# Mutating a minibinder against a GIY-YIG nuclease family protein

The target is a GIY-YIG nuclease family protein from Burkholderiaceae.

Target sequence: MQIVGQASVQINNHVFWGRGNQAGRLLGVPSNGKKTEPFDFREQIGIYVLYADYKVVYVGQAGVGKQSLFSRLKQHRKDDLAGRWDRFSWFGVLRVVGAGKNRKLASKTTALHPKLADVLNHVEGILIHAVEPGMNGQGGRFGENVTRYHQVRDPRLGLSEEQMLRELCKAQGIAV

Starting binder: DDDDDDDDLDEIEKIILFMGKMAKRLIRNPEKAKAFINFVANGGKNEEDEIKVYKLITEVLKDDQ

Predicted structure:
């Protein structure tokens, strides 16, 4: 309910932040592996952590007002933190609802009013993940109803040389 | 520019803001972070940890607007 999804140790340069008329995306795949189609968490809200060489350099939040995790992370590529972080984690509060291609983030208005104890447990979970990213075997996972997501390098970051040639051939009407 | 009329944050916004403030302050202070983790995990049996965590929560809840 509070933190319902999290993605630890994402790589900054594996995110497509946007270019021209192509909007950026924050891609994730559930760690269970069964449904491998990536989901775009661009509109997710919650808490994020920025790292430089696996050391925390900033902790932030998004979802107050109209900003998303993605928009805040994108801002940090151009503000006084620009070039000072290489990885990040996020801890999201919106559930993924629906199935297949009809998946979407639930609206912010569907969140329940949690007790303070639940909120404090989520803060502890964030701290453990941020301070000890390699903390194996300790557990400390409060609210095991949290879905974990793996990063997918956005394919928009680089077409292969073959694919770029193929796209050029298509644009010129040459079959390949 | 009517920020005063927007002081009525919804509940999820208040929670996000609180979690962010707590995490920011705890990450920068290892002793407080340790006390916080002990307090949450073990029910606050150490009086010194309880005092530190209570002061932190009170400070965050009273943070300037």
């Amino acid at each position: 309910m509070q933190i319902v999804g999290q993605a630890s140790v994402q790589i900054n340069n594996h995110v497509f932040w946007g270019r021209g008329n192509q909007a950026g995306r924050l891609l994730g795949v559930p760690s269970n592996g069964k449904k491998t189609e990536p989901f775009d968490f661009r509109e997710q809200i919650g808490i994020y952590v920025l790292y430089a060489d696996y050391k925390v350099v900033y902790v932030g939040q998004a979802g107050v007002g109209k900003q998303s995790l993605f928009s805040r992370l994108k801002q940090h590529r151009k503000d006084d933190l620009a070039g000072r972080w290489d990885r990040f984690s996020w801890f999201g509060v919106l559930r993924v609802v629906g199935a297949g291609k009809n998946r979407k983030l639930a609206s912010k208005t569907t969140a329940l009013h949690p007790k303070l104890a639940d909120v404090l447990n989520h803060v502890e979970g964030i701290l453990i993940h941020a301070v000890e990213p390699g903390m194996n075997g300790q557990g400390g996972r409060f609210g095991e109803n949290v879905t974990r997501y793996h990063q997918v390098r956005d394919p928009r970051l680089g077409l292969s040389e073959e694919q770029m040639l193929r796209e050029l051939c298509k644009a010129q009407g040459i079959a390949v | 520019d009517d920020d005063d009329d927007d002081d009525d944050l919804d509940e999820i916004e208040k929670i996000i803001l609180f979690m962010g403030k707590m995490a920011k302050r705890l990450i920068r202070n290892p002793e407080k972070a340790k006390a916080f983790i002990n307090f949450v995990a073990n029910g606050g049996k150490n009086e010194e940890d309880e005092i530190k965590v209570y002061k932190l929560i009170t400070e965050v809840l009273k943070d300037d607007q």

All structures and binding outcomes here are in silico predictions from a model's assessment of the interface, not measurements.

## Helix 1 and its hydrophobic face

Step 1 makes Met22Phe, which is expected to be a weaker binder than the starting design. Both side chains rest against target Val123, but binder Phe18 and Val40 lose contact with target Leu120 and Asn121, respectively, while binder Tyr54 reaches target Leu116. A rigid ring may fit here less easily than flexible methionine. The start remains the incumbent.

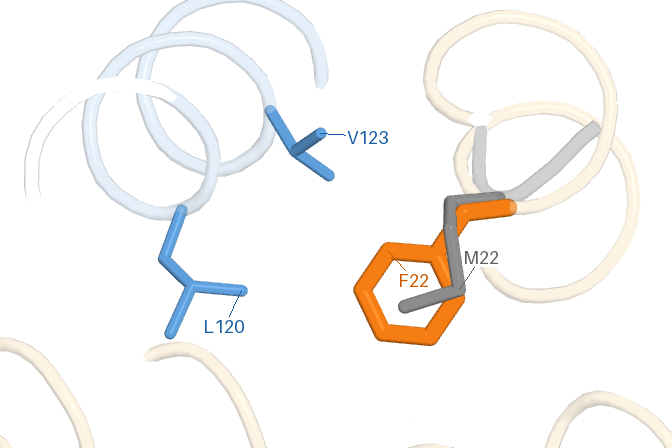
Met22Phe, with the old side chain in gray, the new one in orange, and target Leu120 and Val123 in blue. In every panel, a dashed line is a polar contact in that particular model; a bond that most other predictions lack is treated as absent in the text.

Step 2, Ile16Leu/Met22Trp/Ile27Met/Phe36Thr, is predicted to destabilize the complex severely and is discarded. In the incumbent, binder Ile16 nestles among target Ile45, Gly46, Gln61 and Val93, while the other three residues cover target side chains including Val56, Val123 and Leu127. The mutant cannot be placed reliably on the target, so its contacts are unknown and no single mutation can be blamed.

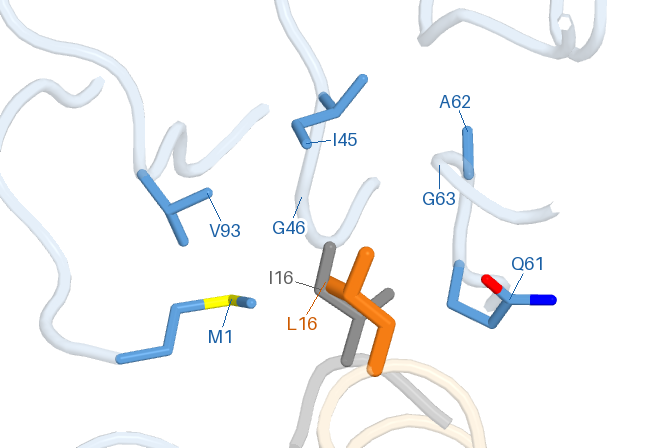
Ile16Leu, shown with target Ile45, Gly46, Gln61 and Val93.

Step 3 combines Leu9Glu/Glu13Lys/Ile16Val/Leu17Phe, and a weaker binder is expected. All the original residues but Ile16 lie by target Val64, and binder Glu13 forms a salt bridge with target Lys108. Lysine could repel that partner, and valine could underfill the Ile16 site, but the modelled arrangement is too uncertain to confirm either idea. The incumbent stays.

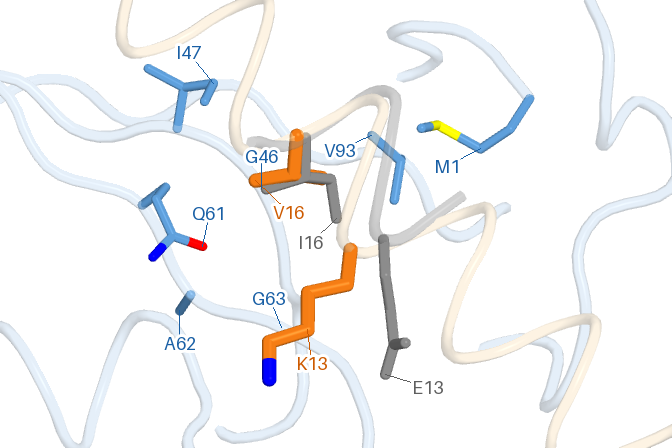
Ile16Val and Glu13Lys, shown with target Gly46, Ile47, Gln61, Gly63 and Val93.

## Helix 2 beside target Leu127

Step 4 introduces Ala33Arg and is predicted to stabilize the complex. Alanine makes no lasting contact, whereas arginine lies along target Leu127 and Val131 and forms a salt bridge with target Glu132. Its long hydrocarbon stem and charged tip plausibly suit a greasy patch with an acidic edge. Binder Ile37 also gains target Ile128, although binder Lys24 loses its hydrogen bond to target Gln61. This design becomes the incumbent.

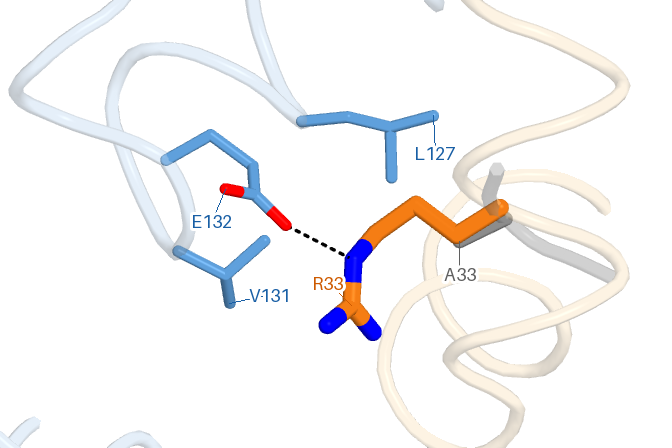
Ala33Arg with target Leu127, Val131 and Glu132.

## The start of helix 1 and target Lys108

With Ile12Glu, step 5 is expected to give a weaker binder. Isoleucine touches target Val93 and Lys108; glutamate keeps only Lys108 and forms no salt bridge despite their opposite charges. The likely cost is hydrophobic packing lost without a compensating ion pair. Ile12 is retained.

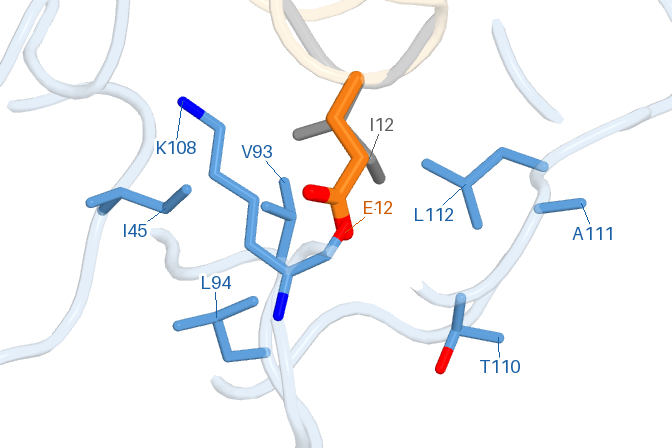
Ile12Glu with target Val93, Lys108 and neighboring residues.

Step 6, Glu13Thr, leaves predicted stability about the same and is not adopted. The salt bridge to target Lys108 becomes a hydrogen bond, the bond to the target backbone moves from Gly65 to Gly63, and contact with target Val64 persists. The negative charge appears dispensable here.

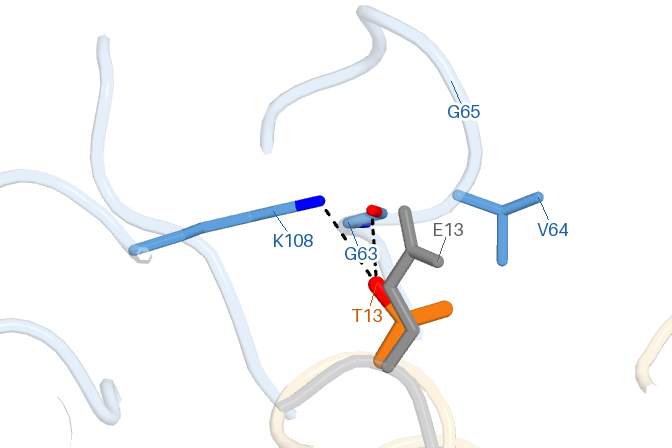
Glu13Thr with target Gly63, Val64, Gly65 and Lys108.

## The target's strands and adjoining helix

Step 7 brings in Gly20Lys/Arg28Phe/Ile37Leu/Val40Arg, and the result is expected to be a stronger binder. On binder helix 1, Gly20 only grazes the target and Arg28 has no stable partner. Their replacements reach the target's strands: Lys20 extends across target Ile47, Val59, Gly60 and Gln61, and Phe28 covers target Val56, Val57 and Val59.

On binder helix 2, Leu37 keeps only target Leu127 from isoleucine's wider footprint. Arg40 preserves valine's packing and adds a hydrogen bond to target Asn121, a salt bridge to target Glu124 and a backbone hydrogen bond with target Arg141, though it also sits near that residue's like charge. Broader coverage and polar pairing probably help, but the individual contributions cannot be separated. All four mutations join Ala33Arg in the incumbent.

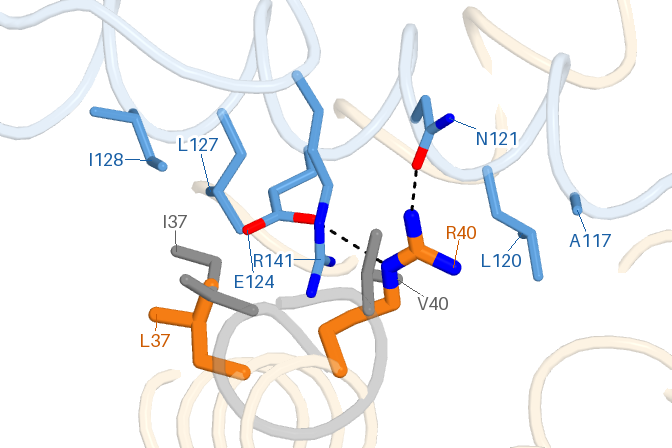
Val40Arg and Ile37Leu with target Asn121, Glu124, Leu127, Ile128 and Arg141.

In step 8, Leu26Phe is predicted to destabilize the complex. The ring keeps leucine's contact with target Leu127 and adds target Val123. Farther along helix 1, however, binder Ile16 loses target Val93 and binder Leu17 loses target Val64. The extra bulk may shift how the helix sits, offsetting the local gain. Leu26 stays.

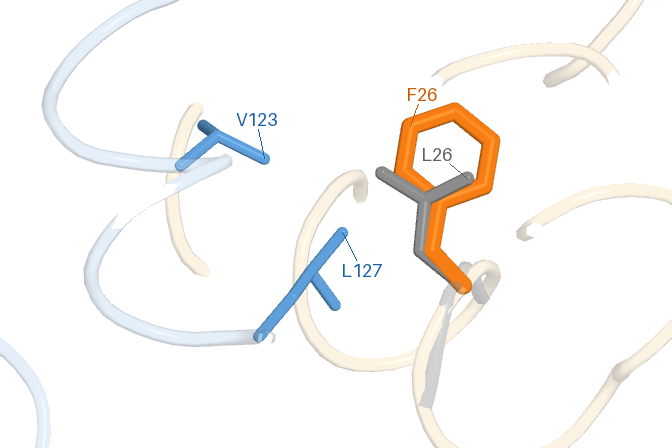
Leu26Phe with target Val123 and Leu127.

## The edge of helix 1 and the binder's C-terminus

Step 9 makes Glu13Pro, with essentially no change in predicted binding. Proline still touches target Val64 but gives up the salt bridge to target Lys108, again suggesting that this pair contributes little. Proline often disrupts helices, and may be tolerated here because it lies near the start of one. The incumbent keeps Glu13.

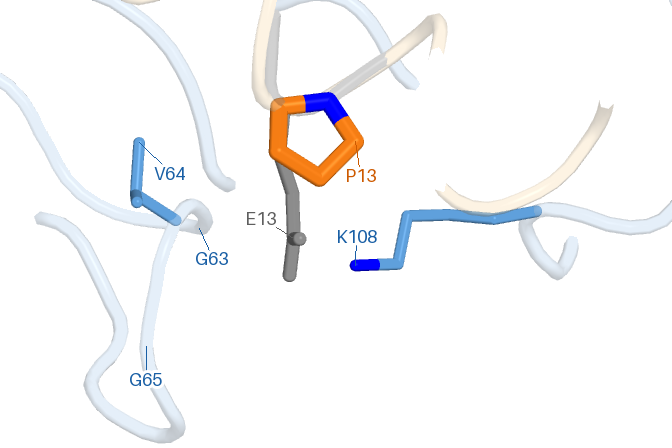
Glu13Pro with target Gly63, Val64, Gly65 and Lys108.

Step 10, Asp64Met, is predicted to stabilize the complex and is carried forward. Neither residue at this helix 3 position makes steady contact with the target, and elsewhere binder Leu17 loses target Val64. The contacts do not explain the improvement.

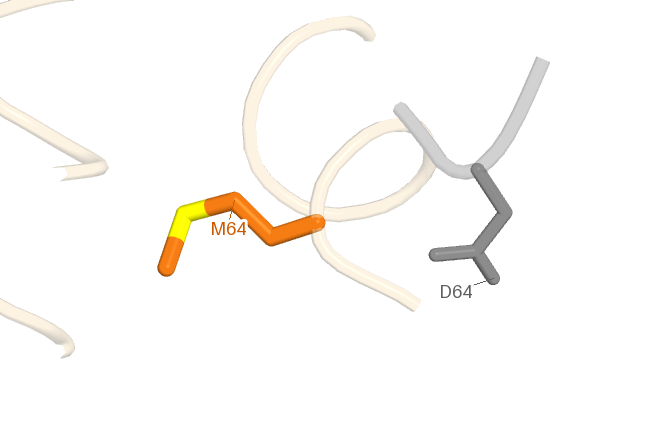
Asp64Met, with the old binder laid onto the new pose and no target residue close enough to draw.

## The N-terminal loop and the interface helices

Step 11 applies Asp2Tyr/Asp10Glu/Ile16Ser/Ala23Met and is expected to yield a much weaker binder. Ser16 retains only target Gln61, giving up target Ile45, Gly46, Val64 and Val93. Binder Tyr2 lacks aspartate's hydrogen bond to target Tyr58, Glu10 finds no steady partner, and binder Lys20 loses its hydrogen bond to target Gln61. Met23 reaches more of the target than alanine does, including Val59 and Leu127, without rescuing the design. Emptying the Ile16 site is a plausible cause, though it is not isolated. The set is dropped.

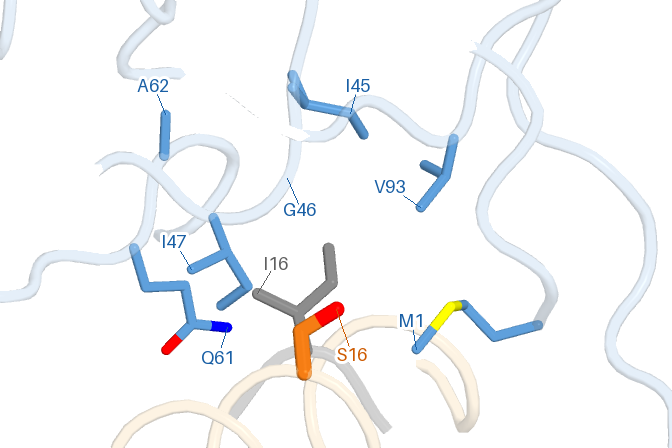
Ile16Ser with target Ile45, Gly46, Gln61 and Val93.

Step 12 makes Glu11Asp, which is predicted to be about neutral. Glutamate rests on target His113, while the shorter aspartate only brushes target Thr110 and His113. Close packing seems to matter little at this position, and the incumbent is unchanged.

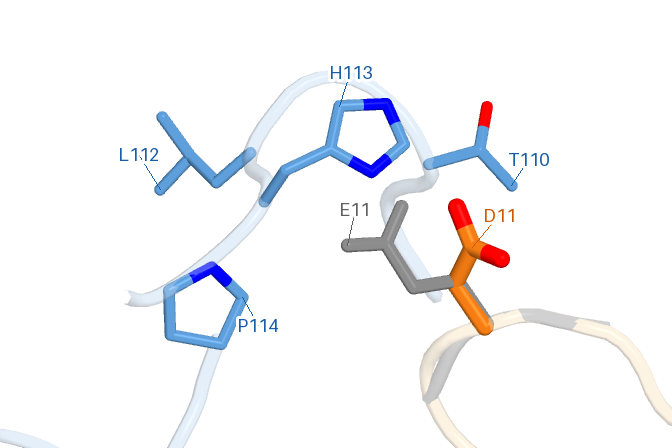
Glu11Asp with target Thr110, Leu112, His113 and Pro114.

Ile15Ser, in step 13, is predicted to destabilize the complex. Isoleucine touches target Met1 and Pro114, but serine reaches only Met1. A small polar side chain probably cannot replace hydrophobic packing against the proline ring, so Ile15 remains.

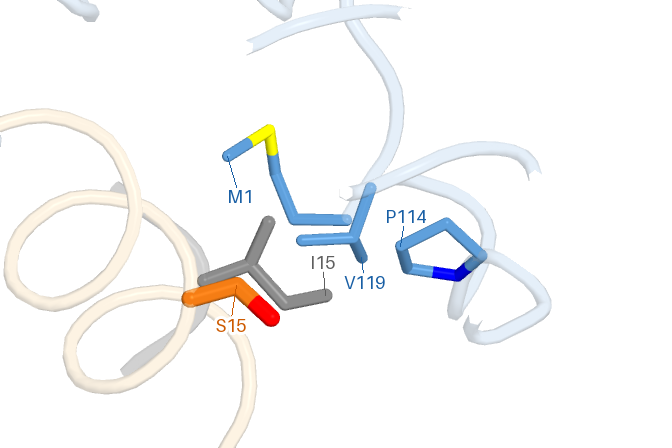
Ile15Ser with target Met1, Pro114 and Val119.

Step 14 combines Asp1Thr/Glu13Ile/Leu17Ser/Phe36Tyr and is expected to be a weaker binder. Binder Thr1 loses the hydrogen bond to target Tyr58, Ile13 loses the salt bridge to target Lys108, and position 17 remains marginal. Binder Tyr36 gains packing and a hydrogen bond to the backbone of target Leu120 but leaves target Leu127. Binder Ile16 also loses target Ile45. Since threonine and proline are tolerated at position 13, the missing salt bridge alone is an unlikely explanation, but the cause is unresolved. None of these mutations is kept.

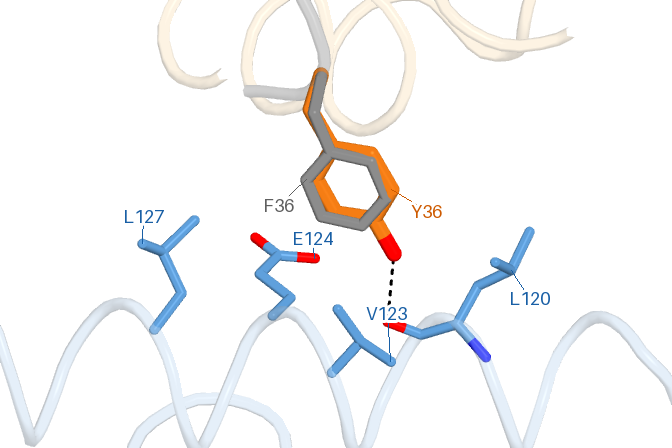
Phe36Tyr with target Leu120, Val123, Glu124 and Leu127.

Step 15, Ile12Leu, is expected to bind about as well as the incumbent. Leucine keeps target Lys108 and trades target Ala111 for Met1, Val93 and Leu112. Together with Ile12Glu, this suggests that hydrophobic character matters more here than exact shape. The incumbent stands.

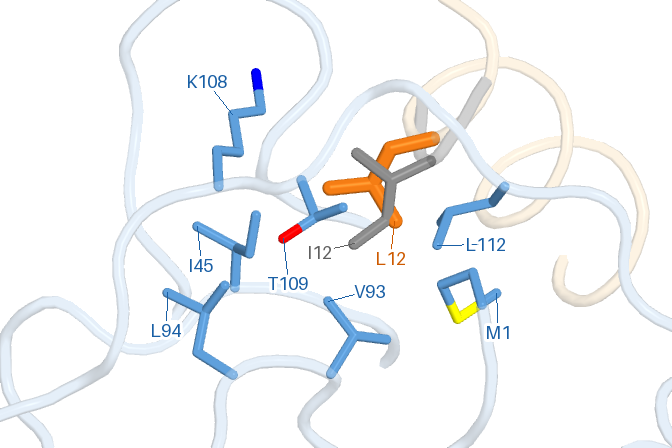
Ile12Leu with target Met1, Val93, Lys108 and Leu112.

## The whole interface

The best design is the incumbent from step 10, carrying Gly20Lys/Arg28Phe/Ala33Arg/Ile37Leu/Val40Arg/Asp64Met. It is expected to be a far stronger binder than the start, and its interface is modelled with confidence.

Final binder: DDDDDDDDLDEIEKIILFMKKMAKRLIFNPEKRKAFLNFRANGGKNEEDEIKVYKLITEVLKDMQ

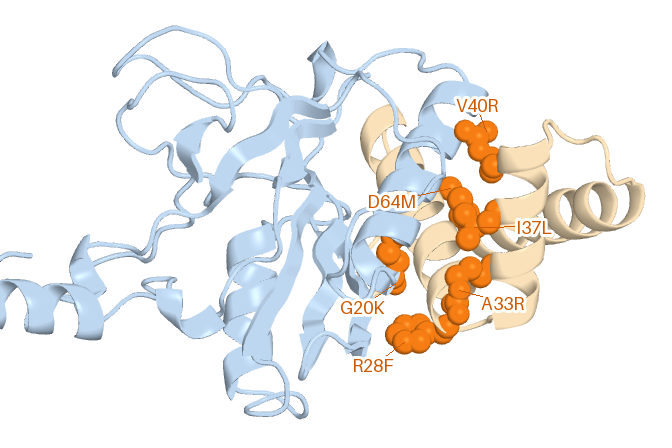
The final complex, with the target in pale blue, the binder in pale orange and side chains that differ from the start as orange spheres.

The predictions favor a hydrophobic face on binder helix 1: isoleucine or leucine at 12, isoleucine at 15, methionine at 22 and leucine at 26. Binder Ile16 and Met19 also pack extensively, although Ile16 is only changed alongside other residues and Met19 is untested. On helix 2, Phe36 covers target Val123 and Leu127.

Around this core, they favor long side chains that extend the interface. Binder Arg33, against target Leu127 and Val131, has the clearest support, though its salt bridge to target Glu132 is absent from the final model. Binder Lys20 and Phe28 on the target's strands, and Arg40 at target Asn121 and Glu124, are supported only as a group with Leu37. Met64 is favored for no evident structural reason, while binder positions 11 and 13 tolerate the single substitutions tried.

The predictions argue against glutamate at binder position 12, serine at 15, and phenylalanine at 22 or 26. They favor keeping these core positions nonpolar and non-aromatic while adding reach at the margins.